# Side-chain replacements in a minibinder for a Rap1a/Tai family immunity protein

The target was a Rap1a/Tai family immunity protein from Desulfobulbus sp., possibly a single domain of it.

Target sequence: MKFFIVALSLLMASMAHAAENREFHVKNAEGLVEICGVSKEDPQYEKAKAFCHGYLVGAYQYYNATVEEKDRFICSSNQNISLSEVTNSFVAWAKRHPEYMKDQAADTLFRYLGEKYPCGSGK

Starting minibinder sequence: DDDDDDLSEEERYLELAYYAAAELLKKGIENYTEEKIRKALKKYVPPDVPEDEIEDLVEAMKIFIEGYQAFLKAAKSRNQ

Co-folded model of the target and the binder:
Amino acid sequence: MKFFIVALSLLMASMAHAAENREFHVKNAEGLVEICGVSKEDPQYEKAKAFCHGYLVGAYQYYNATVEEKDRFICSSNQNISLSEVTNSFVAWAKRHPEYMKDQAADTLFRYLGEKYPCGSGK
Amino acid sequence: DDDDDDLSEEERYLELAYYAAAELLKKGIENYTEEKIRKALKKYVPPDVPEDEIEDLVEAMKIFIEGYQAFLKAAKSRNQ
């Protein structure tokens, strides 16, 4: 009985240590959503939020540098939106679209941004 | 009641830290040292912010940069 409890504790500590030492990994959209949607009660909340914001900015700056003006599909020039608002909206949207979770994170992120901030309204 | 409740003082400083990090990244700084991060932060935060809060902001900026670089690495690998 007592040996069983000790062995279980060592296993739990090993798993917790491995999870705590693993840096943030973005394998697919599900991975990004998990990082961006970490609960405020999680001790990694501030770190996960910072990582998520960096990923979003990196993606958007890459888009701005590589997508020619005629092919642009994300238009946000008239909006003052914080990274926290984009993050929370993305997570909520992604949870309504489980069919995208196995796709590449960047593809799912750009799909959200194009849907949320479409071009062609004309101003 | 609608005043500072929308943005806590900590949230305000964190958003300023992200702007500072974005400036560092636009300049293409290859070596992101704590000294460079702290120097950039001190341009945006009030001079009376406690050092403990500065250290928290420095850590947040380091991890923000890691997220930015994680996207770029993934984008580069996709071309392979």
């Amino acid at each position: 009985m007592k040996f069983f409890i000790v062995a279980l504790s060592l296993l739990m500590a090993s798993m917790a240590h491995a999870a705590e030492n693993r840096e943030f990994h973005v394998k697919n959209a599900e991975g990004l959503v998990e990082i961006c949607g970490v609960s405020k009660e999680d001790p990694q909340y501030e770190k996960a939020k910072a990582f998520c914001h960096g990923y979003l900015v990196g993606a958007y700056q890459y888009y701005n540098a590589t997508v020619e003006e005629k092919d642009r599909f994300i238009c946000s020039s008239n909006q003052n939106i914080s990274l926290s608002e984009v993050t929370n909206s993305f997570v909520a949207w992604a949870k309504r679209h489980p069919e995208y979770m196995k796709d590449q994170a960047a593809d799912t992120l750009f799909r959200y941004l194009g849907e949320k901030y479409p071009c062609g309204s004309g101003k | 009641d609608d005043d500072d409740d929308d943005l806590s003082e900590e949230e305000r400083y964190l958003e300023l830290a992200y702007y500072a990090a974005a400036e560092l990244l636009k300049k293409g700084i290859e070596n992101y040292t704590e000294e460079k991060i702290r120097k950039a932060l001190k341009k945006y935060v009030p001079p009376d912010v406690p050092e403990d809060e500065i250290e928290d902001l420095v850590e947040a900026m380091k991890i923000f940069i890691e997220g930015y670089q994680a996207f770029l690495k993934a984008a580069k690998s996709r071309n392979q």

Every structure and outcome described here was computed, and none was measured in an experiment.

## Candidate 1

With isoleucine in place of Ala22 and tyrosine in place of Ala70 in the starting binder, the predicted verdict for binding was a large improvement. Ala22, in the first helix, had made no steady contact, whereas isoleucine reached the target's Val57. In the third helix, Ala70 had met only target Phe51; tyrosine added His25, Val26 and Tyr55, and hydrogen-bonded to the Val26 backbone.

Both larger side chains probably filled unused space, outweighing the loss of a hydrogen bond from binder Tyr68 to target Gln61. This design became the current lead.

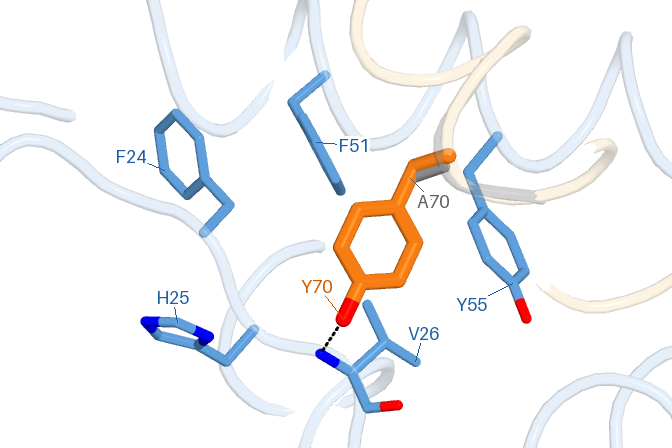
Tyrosine in place of Ala70 beside target His25, Val26, Phe51 and Tyr55, with the old side chain gray, the new one orange and target residues blue. Throughout, dashed lines are the polar contacts of just the one model drawn; the text counts only contacts that most of the models share.

## Candidate 2

Glutamate in place of Gly67, with phenylalanine in place of Tyr68, seemed in the prediction to hurt binding badly. No reliable pose emerged. In the lead's third helix, Gly67 grazed target Phe51, Gly54 and Tyr55, while Tyr68 lay along Gly54, Val57, Gly58 and Gln61. Forcing a charged side chain into the glycine's narrow space was a plausible cause, though the missing tyrosine hydroxyl could also have mattered.

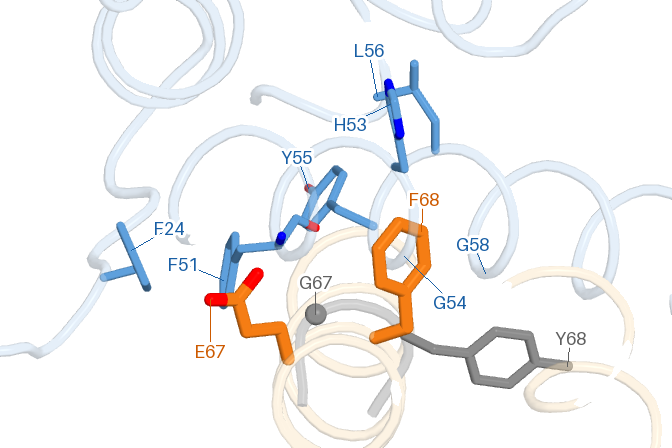
Glutamate in place of Gly67 and phenylalanine in place of Tyr68, overlaid on the earlier pose near target Phe51, Gly54, Tyr55 and Gly58.

## Candidate 3

With valine in place of Ile63 and proline in place of Glu66, the binder was predicted to grip the target far worse. Valine kept isoleucine's contacts with target Lys47, Ala50 and Phe51, but proline met Asn21 where glutamate had met Phe51. The pose shifted, and binder Ile22 left target Val57. Proline lacks the backbone hydrogen that a helix needs, making it the likelier culprit.

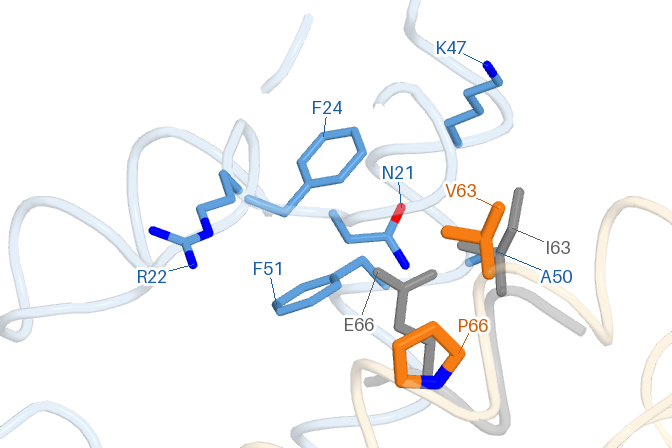
Valine in place of Ile63 and proline in place of Glu66, with target Asn21, Lys47, Ala50 and Phe51.

## Candidate 4

With isoleucine in place of Glu66 and valine in place of Gly67, the design ranked far below the current lead in predicted binding. Isoleucine lost the contact with target Phe51, while valine pressed against Phe51, Gly54 and Tyr55. The binder moved, gaining a salt bridge from its Glu11 to target Lys40 but losing the backbone hydrogen bond between its Tyr68 and target Gly54. Valine probably acted as a wedge, so its new contacts came at the cost of a close fit.

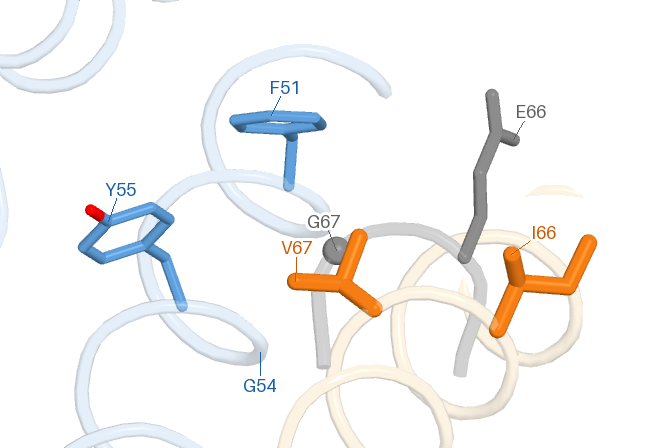
Isoleucine in place of Glu66 and valine in place of Gly67, with target Phe51, Gly54 and Tyr55.

## Candidate 5

Per the model, asparagine in place of Phe64 and methionine in place of Glu66 probably impaired recognition severely. The binder's Phe64 ring had covered target His53, Gly54 and Val57; asparagine offered only a hydrogen bond to the Ala50 backbone. Methionine kept target Phe51 and added Phe24. A small polar group was likely a poor exchange for that hydrophobic cover.

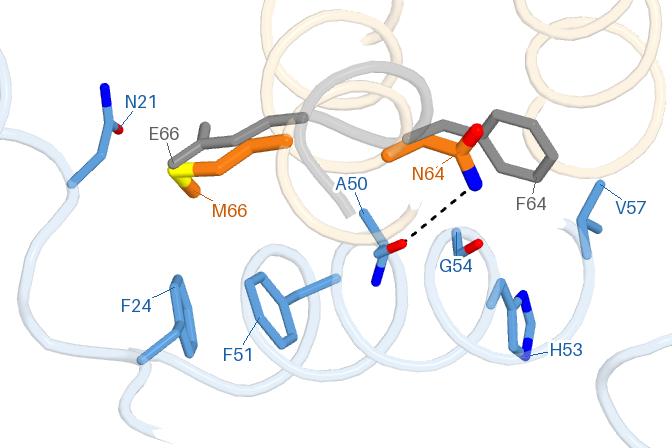
Asparagine in place of Phe64 and methionine in place of Glu66, with target Phe24, Ala50, Phe51, His53, Gly54 and Val57.

## Candidate 6

When glutamine was introduced in place of Tyr68 and leucine in place of Ala75, the computed verdict was a large impairment of binding. The binder found no dependable pose. Glutamine lacked the flat ring that had rested over target Gly54 and Gly58, and leucine may have crowded target Tyr62, which alanine already touched. Either could have been responsible.

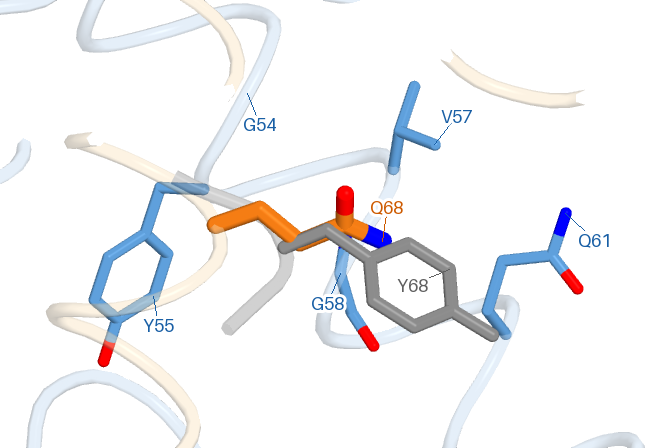
Glutamine in place of Tyr68, with target Gly54, Val57, Gly58 and Gln61.

## Candidate 7

Leucine in place of Phe64, together with asparagine in place of Tyr68, appeared to weaken predicted binding sharply. The pose was again uncertain. Both original rings had lain against the target helix around Gly54 and Val57. Glycines leave shallow patches on a helix that broad rings can cover, and the smaller replacements probably left too much bare.

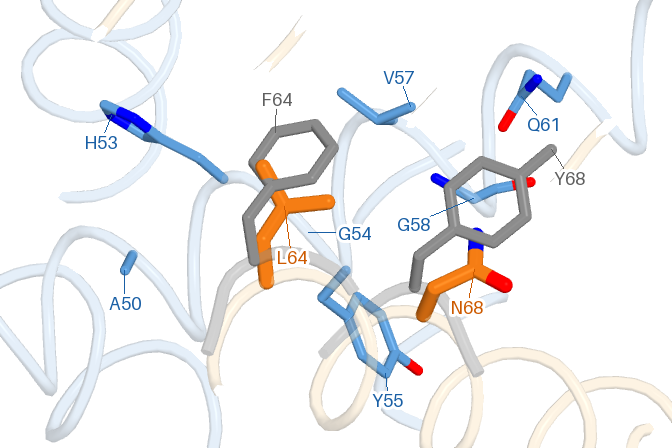
Leucine in place of Phe64 and asparagine in place of Tyr68, with target His53, Gly54, Val57, Gly58 and Gln61.

## Candidate 8

With aspartate in place of Tyr18 and isoleucine in place of Ala60, the modelled binder gripped the target better. In the first helix, aspartate preserved tyrosine's hydrogen bond to target His53 and also touched Leu83. In the third, Ala60 had only brushed target Ala50, while isoleucine lay against Glu46 and Lys47, whose carbon stems can accept a hydrophobic neighbor.

Elsewhere, binder Leu14 reached target Glu46, binder Phe64 reached Leu83, and binder Tyr68 regained its hydrogen bond to Gln61. Either replacement could have helped, and both were carried forward in the new lead.

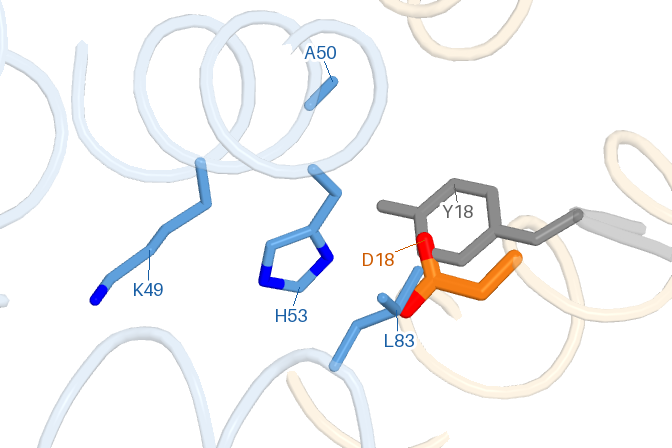
Aspartate in place of Tyr18, with target Lys49, Ala50, His53 and Leu83.

## Candidate 9

With arginine in place of Tyr13 and tyrosine in place of Ile63, the design ranked alongside the current lead in predicted binding. Arginine formed a salt bridge to target Glu46 from a previously idle position. Tyrosine kept target Phe24 and Lys47 but gave up Ala50 and Phe51, and binder Ile22 lost target Val57. Gains and losses may have cancelled, and neither replacement was kept.

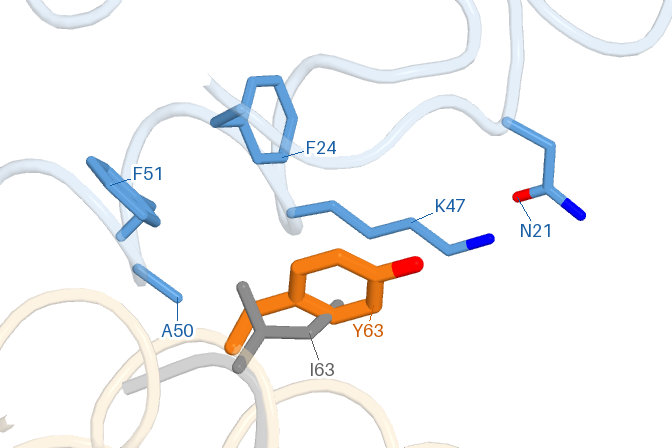
Tyrosine in place of Ile63, with target Phe24, Lys47, Ala50 and Phe51.

## Candidate 10

Methionine in place of Phe64 and valine in place of Ala75 probably impaired recognition, according to the prediction. Methionine touched only target Ala50, abandoning the ring's His53, Gly54, Val57 and Leu83. Valine met target Tyr62 as alanine had. Binder Leu14 and Leu25 took up some of the vacated surface, but apparently did not make up for the changes.

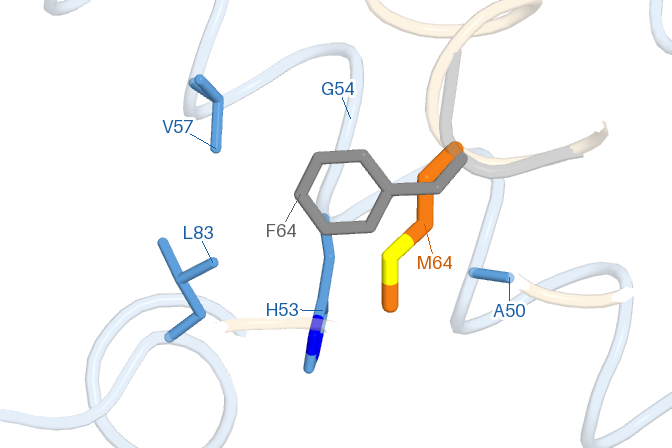
Methionine in place of Phe64, with target Ala50, His53, Gly54, Val57 and Leu83.

## Candidate 11

With aspartate in place of Ile63 and methionine in place of Gly67, the predicted verdict for binding was severe impairment. No trustworthy pose was found. Aspartate put a charge where isoleucine had nestled among target Phe24, Lys47, Ala50 and Phe51. Methionine demanded room near Gly54 that the glycine site probably lacked, as with the earlier replacements there.

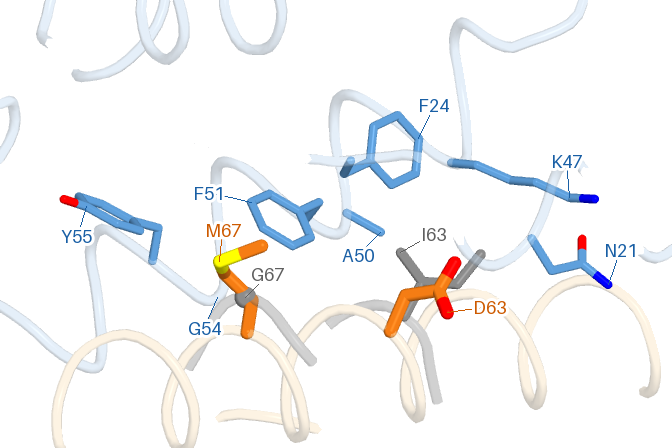
Aspartate in place of Ile63 and methionine in place of Gly67, overlaid on the earlier pose near target Phe24, Ala50, Phe51 and Gly54.

## Candidate 12

Valine in place of Ile60, with tyrosine in place of Phe64, seemed to hurt computed binding. The shorter valine kept target Glu46 but lost Lys47. Tyrosine retained target His53 and Gly54 and gained Ala50, but lost Val57 and Leu83. Its hydroxyl may have steered the ring away from that hydrophobic pair.

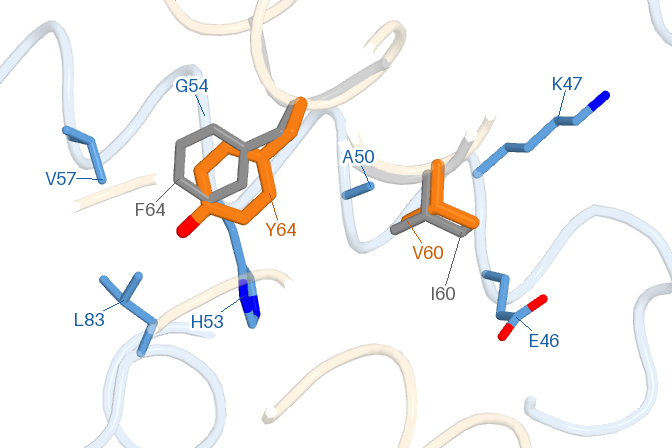
Valine in place of Ile60 and tyrosine in place of Phe64, with target Glu46, Lys47, His53, Val57 and Leu83.

## Candidate 13

With isoleucine in place of both Leu14 and Leu25, the binder was expected to grip the target about the same. Ile14 kept target Glu46 and added Tyr45, while Ile25 skimmed Val57 and Gln61 as leucine had. These first-helix replacements preserved size and hydrophobicity, which probably explained their tolerance. The lead stayed unchanged.

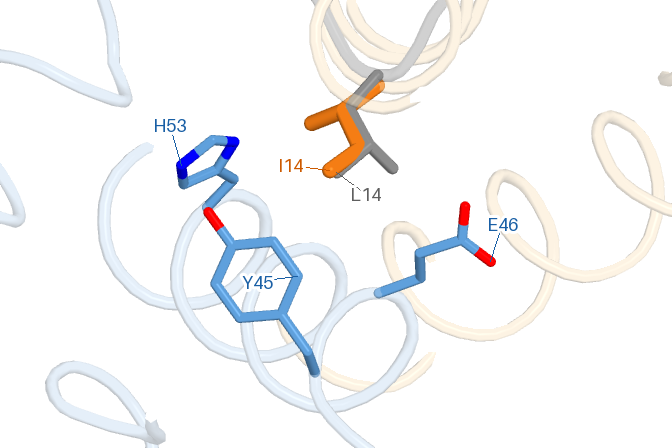
Isoleucine in place of Leu14, with target Tyr45, Glu46 and His53.

## Candidate 14

With arginine in place of Glu9 and glutamate in place of Asp18, the design likely ranked level with the current lead in predicted binding. Binder position 9 had no steady contact with either charge. Glutamate lost target Leu83 but kept the hydrogen bond to His53, suggesting that this bond mattered more than side-chain length. Neither replacement was adopted.

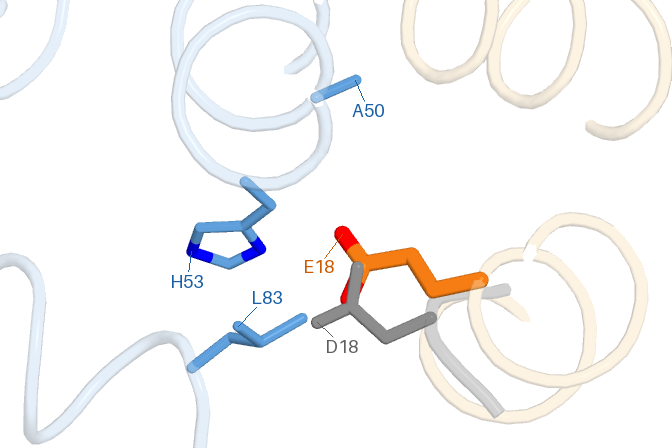
Glutamate in place of Asp18, with target Ala50, His53 and Leu83.

## Candidate 15

Per the model, methionine in place of Glu11 and glycine in place of Leu72 probably did great harm to recognition. The binder could not be placed reliably. Methionine could not form glutamate's salt bridge to target Lys40, and glycine removed the side chain that had leaned on target Tyr62. Glycine may also have loosened the third helix, which bore most of the interface.

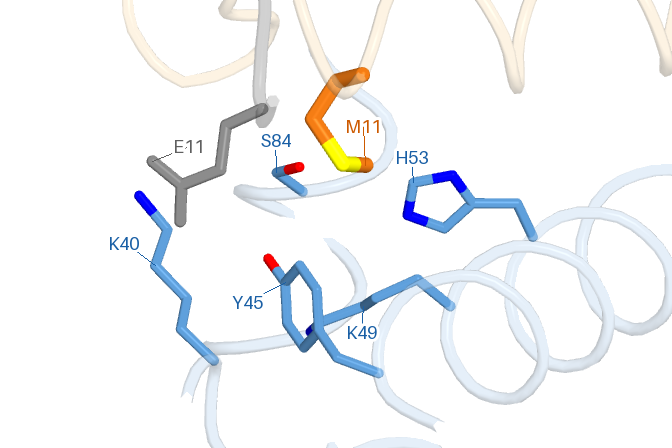
Methionine in place of Glu11, with target Lys40, Tyr45 and Lys49.

## Candidate 16

When lysine was introduced in place of Glu11 and histidine in place of Tyr70, the computed verdict for binding was impairment. Reversing the charge ended the salt bridge to target Lys40. Histidine kept the hydrogen bond to the target's Val26 backbone and the contacts with Phe51 and Tyr55, but lost His25. Both the lost charge pair and the smaller ring may have contributed.

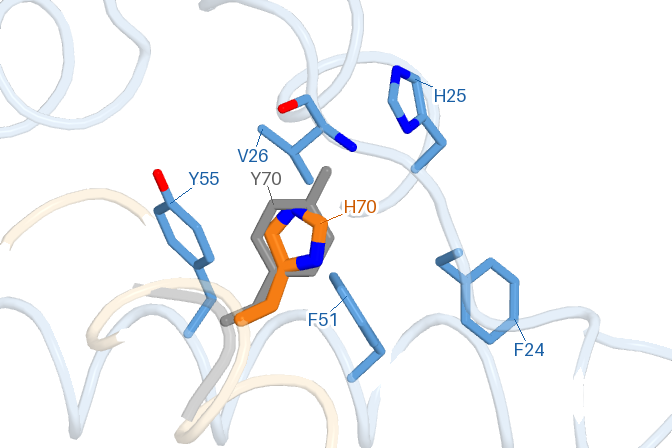
Histidine in place of Tyr70, with target His25, Val26, Phe51 and Tyr55.

## Candidate 17

Leucine in place of Ile60, with isoleucine in place of Phe64, seemed neutral for predicted binding. Leucine kept target Glu46 but lost Lys47. Isoleucine met target Ala50 and Gly54, giving up His53, Val57 and Leu83, while binder Leu14 moved onto Ala50 and His53. Leu14 had moved similarly in candidate 10, so the contacts did not explain why this pair fared better. The lead was retained.

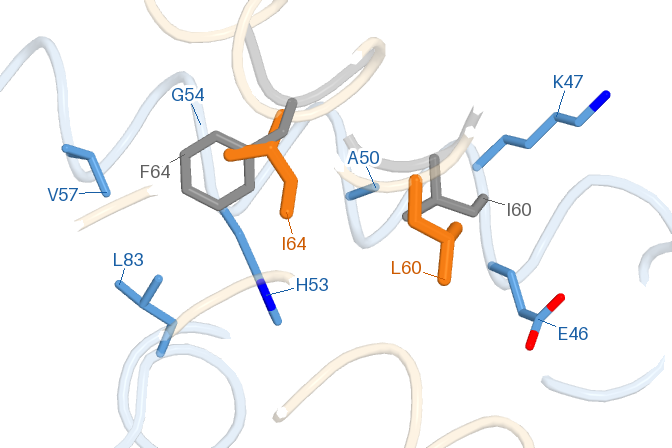
Leucine in place of Ile60 and isoleucine in place of Phe64, with target Glu46, Lys47, Ala50, His53 and Gly54.

## The best design and what the target wants

Candidate 8 was best overall, carrying Asp18, Ile22, Ile60 and Tyr70. Its predicted binding was far better than the start's, with a confidently modelled interface.

Final sequence: DDDDDDLSEEERYLELADYAAIELLKKGIENYTEEKIRKALKKYVPPDVPEDEIEDLVEIMKIFIEGYQYFLKAAKSRNQ

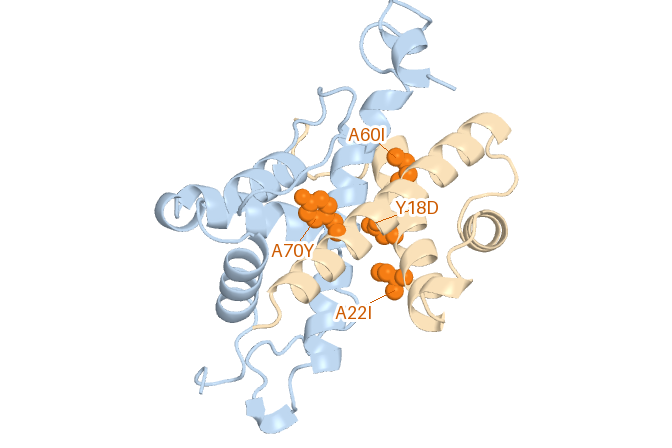
The final complex, with the target pale blue, the binder pale orange and side chains that differ from the start as orange spheres.

Because replacements came in pairs, preferences at single positions remained inferences. The predictions favored a third helix seated closely against the target, with glycine at binder position 67 and aromatic rings around it: Tyr68 over target Gly54 and Gly58, and Tyr70 reaching the Val26 backbone. Binder Phe71, never varied, lay among target Tyr55, Tyr62 and Phe110. Binder position 64 suited phenylalanine, although isoleucine was tolerated alongside Leu60.

They also favored sizeable hydrophobic side chains at binder positions 22, 60 and 63, facing target Val57, Lys47 and Phe51 respectively, and Leu72 beside target Tyr62. Polar anchors completed the interface: aspartate or glutamate at binder position 18 for target His53, Glu11 for target Lys40, and the untested Arg78 for target Asp107.

The predictions argued against any added bulk at binder position 67, small polar residues at 63, 64 or 68, and proline or new glycines within the third helix. Every design that replaced Glu11, Glu66, Tyr68 or Ala75 also fared worse, though a partner replacement may have been to blame.